# Mutating a minibinder against a YdhG-like protein

The target is a YdhG-like domain-containing protein from unclassified Microbacteriaceae.

Target sequence: MAAPFLDAEDYLAHQSTDQANALRTLMDAIGESFPELEVTLAWNVPHFRQGKDYVAGLSAAKDWVSFSPWSKKVMGALRDRLAGYSTTENLIRIGLDHSIDTALFIDLVAARLDEIASDSGL

Starting minibinder: SMTLKEFQKLMREFLQKVMEFHGLTAAQIKKVRSSKEFESLIDRAPKMTEPEIYRELMKVVAKVLQ

Here is the predicted structure of the unmutated complex.
């Protein structure tokens, strides 16, 4: 059983070079586009958060990295752009040698933020 | 306010995503979710913190999938 990581940088430091590079590519792009989002660990993996709301979760597995906008609706809304990825209802799996379309993941985060705003009734 | 059944349903859905984040396959998750150990965790979860639930979930996973 793996010990809890201290923070997102600690999490990345414990991954392989390829896993960490893929996660940094995604997280840097998201952080640059949405600098107001807090980056923390939840469930022992990195998350972008807006207050109490999970905006995006990311993790590394042996042969891929994973991204989730924490919304089946958001996954469905951008389904056509996900056709080239392995997905579950909740997660997108990105092969370690896969070129990363950061614009897609920025758009997934934006859609999730719009969903959160709509659910709050503001 | 949320009923116990509603909380348990949401917790199951949350723990599904957690297991996916940690690389478990659909078959592995199905096996874990059908176990008595997982049901015991769901029963205890309302009185637990997120780090406690995470640690217990990983123990359940290890036991069920060994």
């Amino acid at each position: 059983m793996a010990a809890p990581f201290l923070d997102a940088e600690d999490y990345l430091a414990h991954q392989s070079t390829d896993q960490a590079n893929a996660l940094r590519t995604l997280m840097d792009a998201i952080g640059e586009s949405f600098p107001e989002l807090e980056v923390t660990l939840a469930w022992n993996v990195p998350h972008f958060r807006q207050g109490k709301d999970y905006v995006a979760g990311l993790s590394a597995a042996k042969d891929w990295v994973s991204f989730s906008p924490w919304s089946k609706k958001v996954m469905g809304a951008l389904r056509d752009r996900l056709a080239g990825y392995s997905t579950t209802e909740n997660l997108i799996r990105i092969g370690l040698d896969h070129s990363i379309d950061t614009a897609l993941f920025i758009d997934l985060v934006a859609a999730r933020l719009d969903e959160i705003a709509s659910d709050s009734g503001l | 306010s949320m009923t116990l059944k509603e909380f348990q349903k949401l917790m199951r859905e949350f723990l599904q995503k957690v297991m996916e984040f940690h690389g478990l396959t659909a078959a592995q998750i199905k096996k874990v979710r059908s176990s008595k150990e997982f049901e015991s965790l769901i029963d205890r979860a309302p009185k637990m913190t997120e780090p406690e639930i995470y640690r217990e979930l990983m123990k359940v996973v290890a036991k069920v999938l060994q």

Every structure and effect described here comes from computer prediction, not from measurement.

## 1. Q16H and F21M

In the binder's first helix, Q16 grazes the target's N90, while F21 lies against target V45, G57, L58, S59, S68, W70 and L91. How would Q16H with F21M change the interaction?

It is predicted to strengthen it, so both mutations carry forward. H16 makes no lasting contact. M21 touches only V45, G57 and S59, keeping the backbone hydrogen bond to S59, and binder F14 now reaches target W43 and Y54. The helix may settle differently around a flexible methionine, but neither mutation can be credited alone.

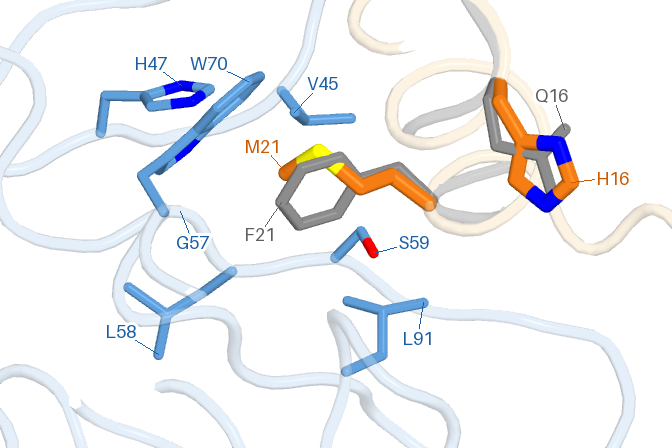
F21M and Q16H near target V45, G57, S59 and W70, with old side chains gray, new ones orange and target residues blue. Each close-up shows one of several predicted models, with close polar atoms joined by dashes; the description keeps to bonds found in a majority of the models.

## 2. K17V and Q28E

Binder K17 rests on target W70 and N90, while Q28, in the second helix, has no steady partner. Is K17V with Q28E beneficial, detrimental or neutral?

Highly beneficial, by prediction, and this becomes the best design so far. V17 keeps both partners, and E28 stays out of contact. Binder M21 trades target V45 for H47, and the backbone of binder G23 bonds to target K62. A compact, uncharged valine may suit W70's ring better than lysine, though Q28E could contribute too.

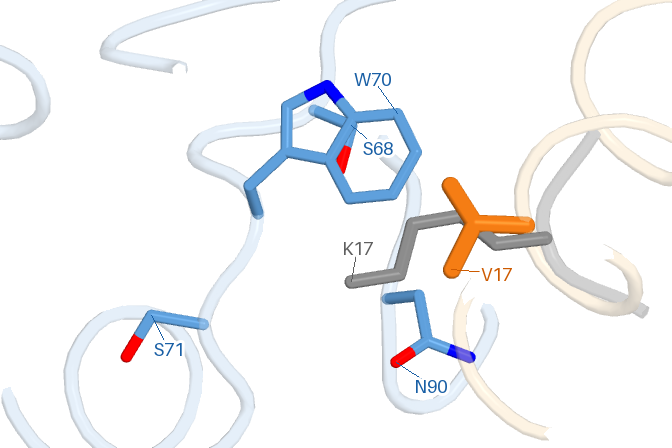
K17V beside target W70 and N90.

## 3. E20I and L24I

Binder E20 hydrogen-bonds to target T88 and N90, and L24, in the loop after the first helix, brushes target R93. Is binding stronger or weaker with E20I and L24I?

Much weaker, the prediction says, so neither is kept. I20 leans on target L91 but cannot make glutamate's hydrogen bonds, and I24 has no steady contact. The new contacts with target H47 and K62 also vanish. Leaving T88 and N90 without their polar partner is a plausible cause.

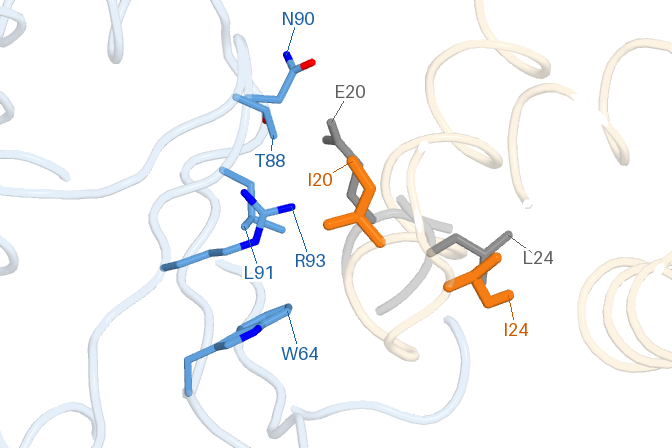
E20I and L24I with target T88, N90, L91 and R93.

## 4. H16M and V18P

Binder H16 now just grazes target N90, and V18 sits against target W43. Could H16M with V18P weaken the interaction?

Unlikely; predicted binding stays similar, and the best design so far stands. M16 remains peripheral, while P18 touches target W43 and W70. Proline often strains a helix, but it is small and nonpolar like valine, which may be what counts here.

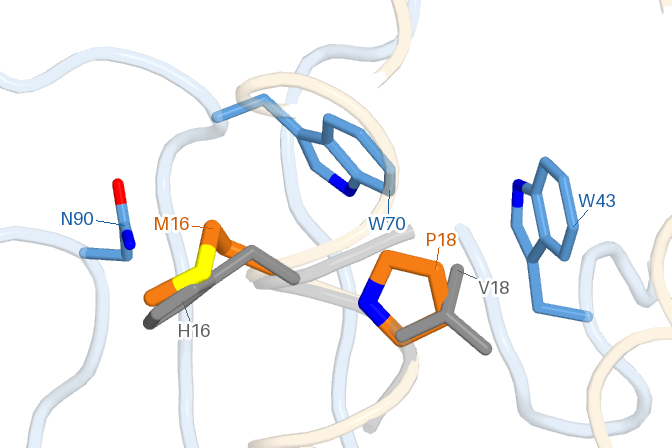
V18P and H16M with target W43, W70 and N90.

## 5. L15M and Y54L

Binder L15 touches target W43, and the binder's Y54, in the fourth helix, covers target W43 and N44. What would L15M with Y54L do to the interaction?

Probably little, according to the prediction, and the pair is left behind. M15 loses W43, while L54 keeps both of tyrosine's partners. This suggests that the contact from position 15 is dispensable and that position 54 needs no aromatic ring.

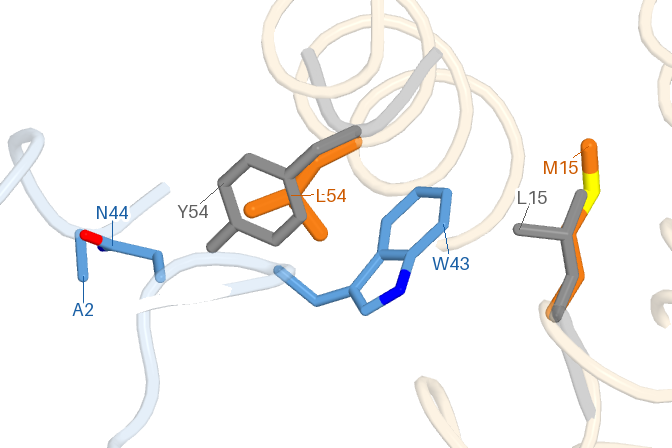
Y54L and L15M near target W43 and N44.

## 6. E50L and Y54Q

Binder E50, in a loop, touches target A42 and W43 and hydrogen-bonds to W43's backbone and the target's own Y54. The binder's Y54 lies on W43 and N44. Do E50L and Y54Q help, hurt or make no difference?

They are predicted to hurt and are dropped. L50 retains only a nonpolar contact with W43. Q54 touches W43 and bonds to its backbone but leaves N44, and bonds to target N90 and K62 disappear elsewhere. Either the lost glutamate or the more polar residue at 54 could be responsible.

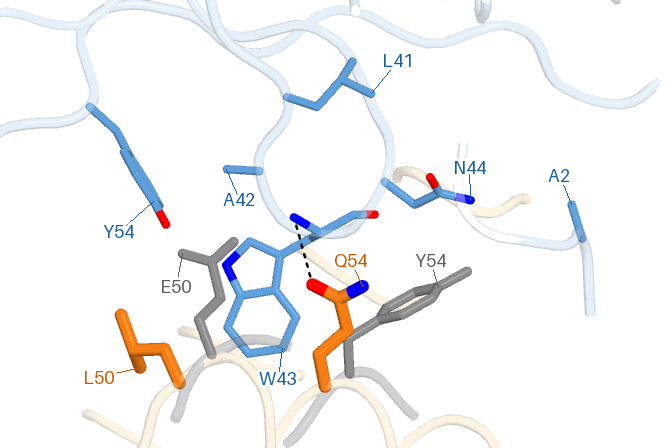
E50L and Y54Q with target A42, W43, N44 and Y54.

## 7. V18E

Binder V18 offers target W43 a small hydrophobic surface. Does V18E make binding stronger or weaker?

Far weaker, as modelled, so valine stays. E18 touches target W43 and W70, while binder M21 loses its hold on target H47 and W70. Burying a charge between two tryptophans means stripping away its water, a likely cost that new contacts with target M1 and A2 do not repay.

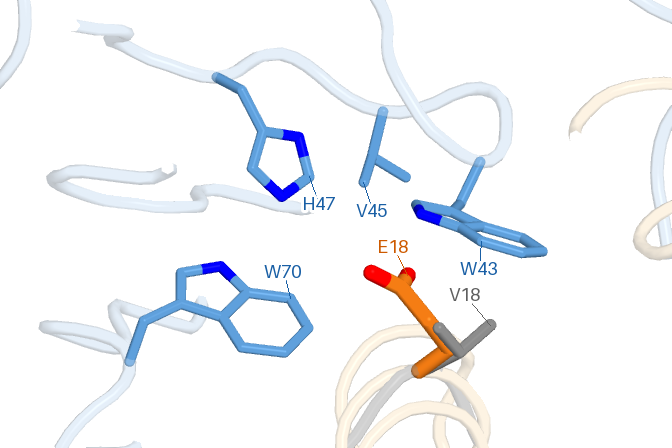
V18E with target W43, V45, H47 and W70.

## 8. V17T and M21F

Binder V17 touches target W70 and N90, and M21 contacts target H47, G57, W70 and L91. Might V17T with M21F weaken the interaction?

Probably not; the computed result is about level, and nothing is carried forward. T17 stays on W70 and hydrogen-bonds to N90, while binder E20 loses its own bond to N90. F21 regains its original broad footprint. Threonine's valine-like shape may explain the tolerance at 17, and the wider contact at 21 brings no evident advantage.

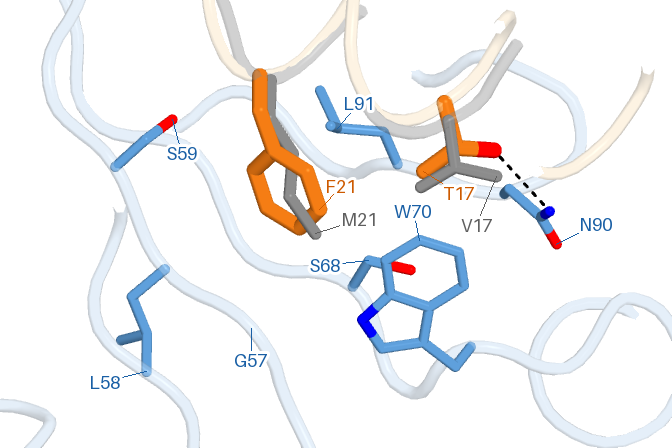
M21F and V17T with target G57, S59, W70, N90 and L91.

## 9. L15W and L24N

Binder L15 meets target W43, and L24 only skims target R93. How would L15W with L24N affect the interaction?

No real change is predicted, so both leucines remain. W15 still touches W43, and the backbone of N24 bonds to R93. Both positions seem to lie at the rim, with room for quite different side chains.

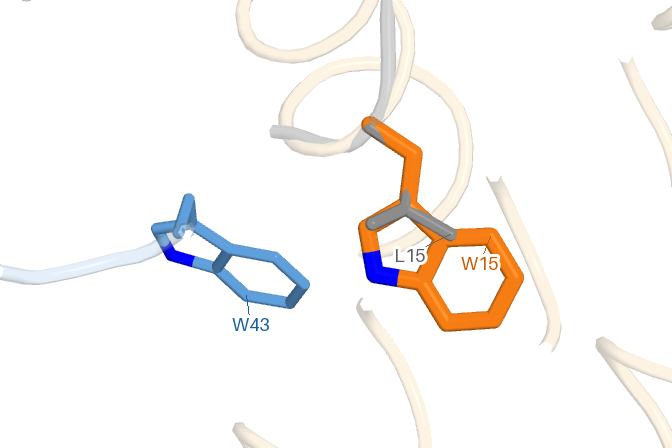
L15W next to target W43.

## 10. Y54E

The binder's Y54 lays its ring against target W43 and N44. Would you call Y54E beneficial, detrimental or neutral?

Detrimental, in the prediction, and it is not adopted. E54 touches W43 and bonds to N44's backbone, but contacts with target A42, H47 and N90 are lost elsewhere. Since leucine was tolerated, this spot probably prefers a hydrophobic surface to a polar one.

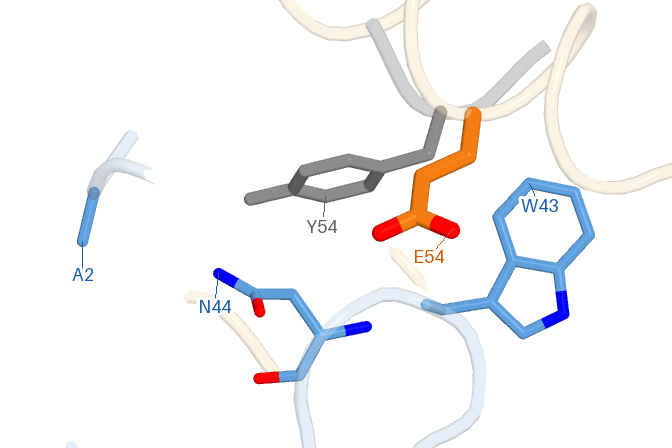
Y54E beside target W43 and N44.

## 11. H22L

At the end of the first helix, binder H22 hydrogen-bonds to the backbone of target W43. Stronger or weaker binding with H22L?

Weaker, by prediction, so histidine stays. L22 finds no steady partner, and binder M21 slips off target H47. A purely nonpolar side chain may be a poor neighbor for this stretch of polar backbone.

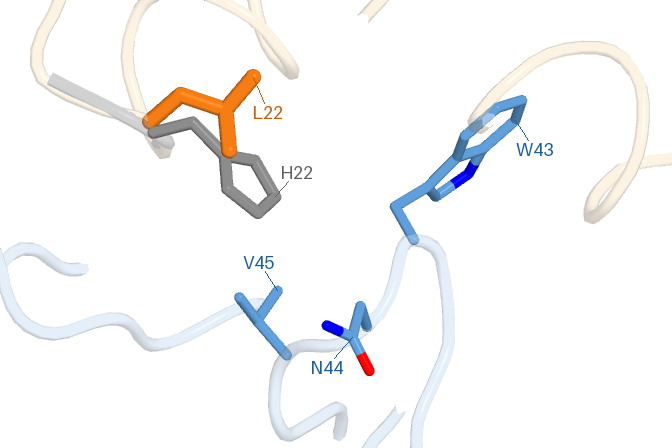
H22L near target W43, N44 and V45.

## 12. V17I and V18W

Binder V17 rests on target W70 and N90, and V18 on target W43. Could V17I with V18W weaken the interaction?

Yes, a large loss is predicted, and both are discarded. I17 keeps valine's partners. W18 bonds to W43's backbone instead of packing against the residue, binder H22 loses its bond there, and binder M21 leaves target H47 and W70. Tryptophan is probably too bulky at 18 and displaces its neighbors.

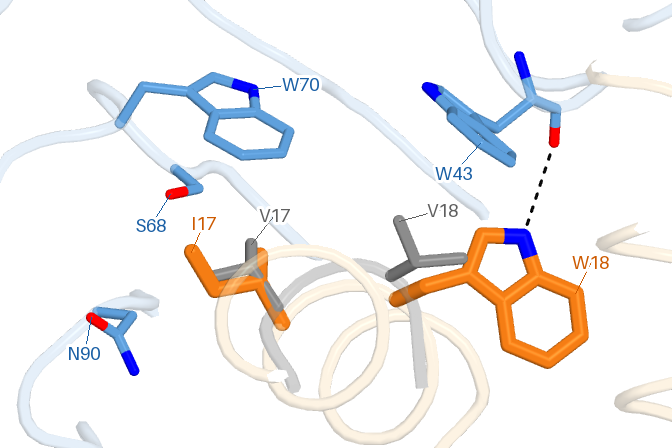
V17I and V18W with target W43, W70 and N90.

## 13. E50K

Binder E50 touches target A42 and W43, with hydrogen bonds to W43's backbone and target Y54. How would reversing its charge with E50K change the interaction?

It is expected to change little, and E50 is retained. K50 keeps only a contact with W43. The glutamate's hydrogen bonds apparently add little, perhaps because water can replace them.

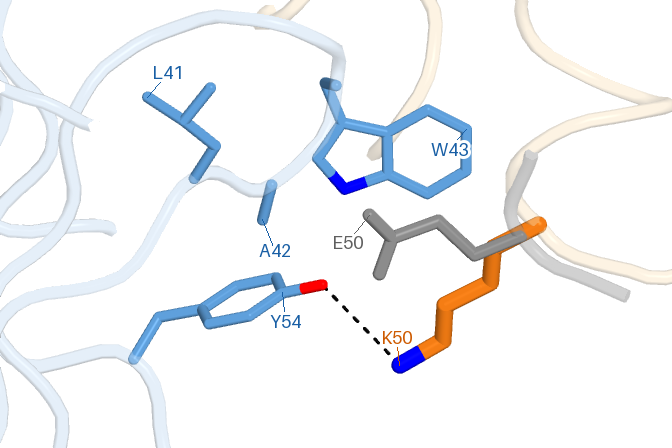
E50K with target A42, W43 and Y54.

## 14. E20N and Y54M

Binder E20 bonds to target T88 and N90, and the binder's Y54 covers target W43 and N44. Is E20N with Y54M helpful, harmful or neutral?

Harmful, as computed, so the pair is set aside. N20 bonds to T88 and touches target L91 but misses N90, while M54 keeps only W43. Asparagine may lack the reach or charge that suits position 20, though Y54M could share the blame.

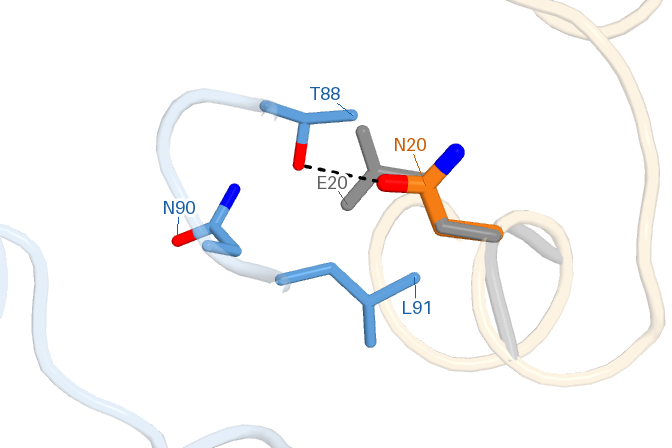
E20N with target T88, N90 and L91.

## 15. F14I

Binder F14, in the first helix, lies against target W70. Is the F14I variant a stronger or weaker binder?

It is predicted to be stronger and becomes the best design so far. I14 touches both target W43 and W70. Phenylalanine also reached W43 in several designs that did not improve, so that contact alone cannot explain the gain. The smaller, branched side chain may simply fit better between the rings.

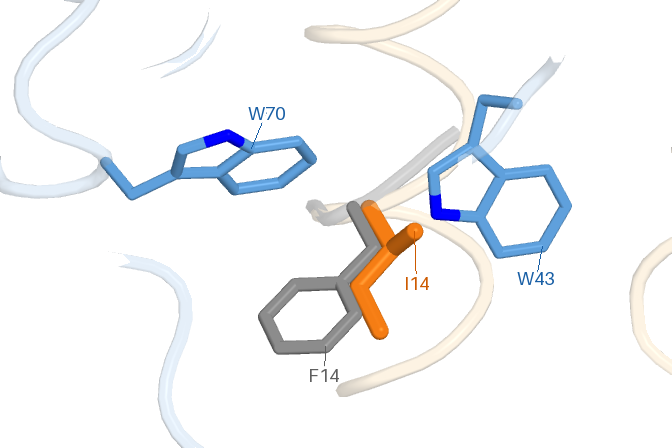
F14I with target W43 and W70.

## 16. H22Y and Y54M

Binder H22 bonds to the backbone of target W43. The binder's Y54 covers W43 and N44 and now also hydrogen-bonds to N44. Could H22Y with Y54M weaken the interaction?

Unlikely; predicted binding is about equal, and neither is taken up. Y22 preserves the backbone bond and adds target V45, while M54 touches only W43. Methionine's acceptance here points toward E20N as the trouble in design 14.

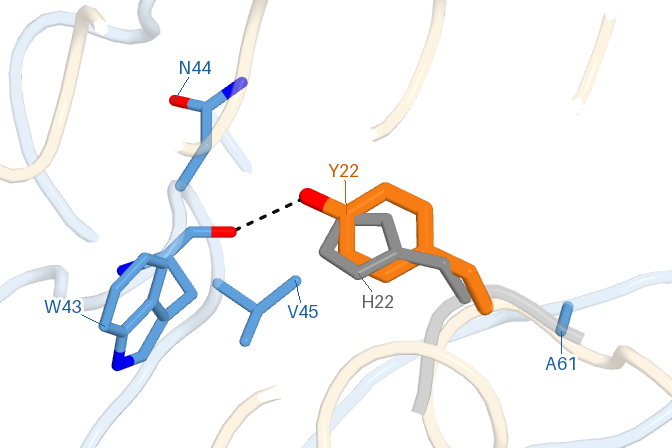
H22Y near target W43, N44 and V45.

## 17. H22E and I53T

Binder H22 bonds to target W43's backbone, and I53, in the fourth helix, leans on W43. What would H22E with I53T do to the interaction?

The prediction shows little difference, so the best design so far is unchanged. T53 still touches W43, but E22 loses the bond and only grazes target A61. That bond therefore seems optional. Histidine, tyrosine and glutamate all carry a polar group that leucine lacks, which may matter more.

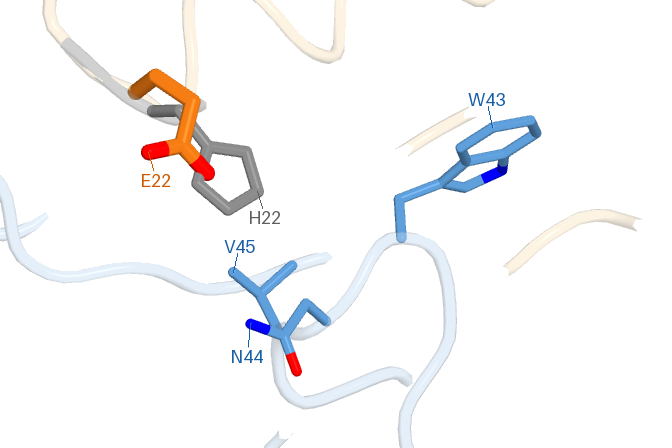
H22E near target W43, N44 and V45.

## 18. E50L and I53K

Binder E50 touches target A42 and W43 and bonds to target W43 and Y54, while I53 rests on W43. Are E50L and I53K beneficial, detrimental or neutral?

Neutral, by prediction, and they are not kept. L50 touches A42 and W43 without hydrogen bonds, and K53 stays on W43, probably through its carbon chain. This makes Y54Q the likelier cause of the loss in design 6.

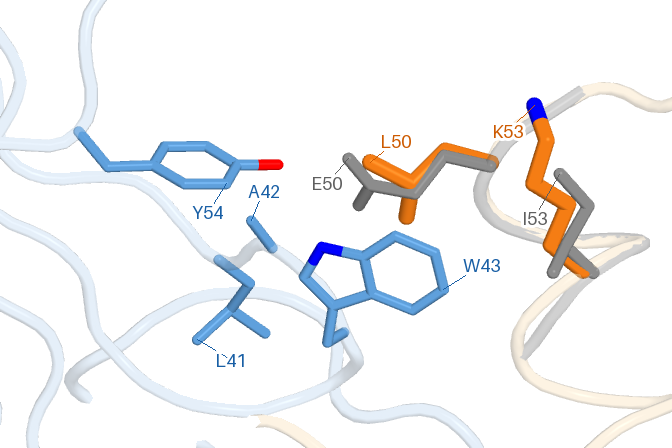
E50L and I53K with target A42, W43 and Y54.

## 19. V17L and V18W

Binder V17 sits on target W70 and N90, next to V18 on target W43. Is binding stronger or weaker with V17L and V18W?

It is predicted to be far weaker, and both valines stay. L17 adds target S68 and L91, and W18 touches W43 and bonds to its backbone. However, binder E20 loses target N90, and binder M21 again leaves target H47 and W70. Both designs with V18W fare badly, suggesting crowding at 18, though it is never tried alone.

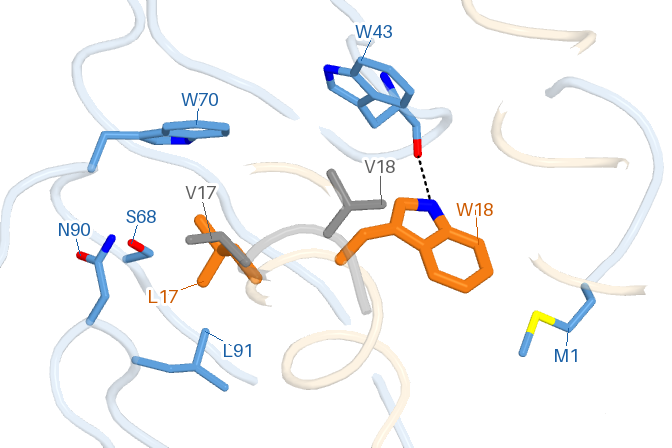
V17L and V18W with target W43, S68, W70, N90 and L91.

## What this target wants

Design 15 is the best overall. It carries F14I, Q16H, K17V, F21M and Q28E, and is predicted to bind far better than the start, with a confidently modelled interface.

Final sequence: SMTLKEFQKLMREILHVVMEMHGLTAAEIKKVRSSKEFESLIDRAPKMTEPEIYRELMKVVAKVLQ

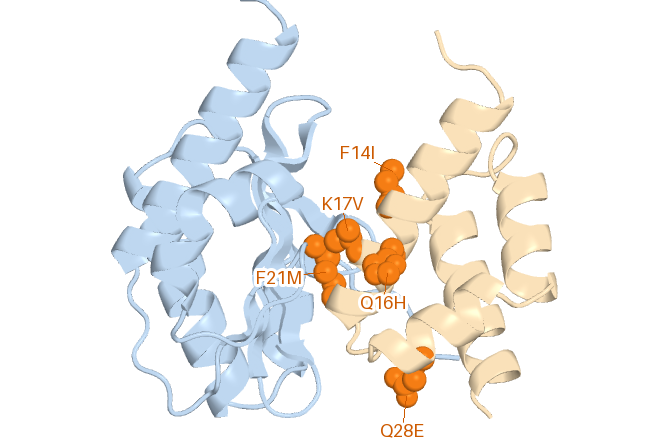
The final complex, with the target pale blue, the binder pale orange and side chains that differ from the start as orange spheres.

The predictions favor a first helix that presents compact hydrophobic side chains to the target's W43 and W70: isoleucine at binder position 14 and valine at 17 and 18. Position 21 accepts methionine or phenylalanine against the target strand around G57, with a backbone bond to S59.

Beside this core, they favor glutamate at binder position 20, facing target T88 and N90, and a side chain with a polar group at 22. Binder position 54 does best with a largely hydrophobic residue over target W43, while 15, 16, 24, 50 and 53 appear forgiving.

The changes to avoid, on these predictions, are glutamate at 18 or 54 and leucine at 22. Tryptophan at 18, glutamine at 54 and replacing the glutamate at 20 also look costly, although each is seen only alongside another mutation.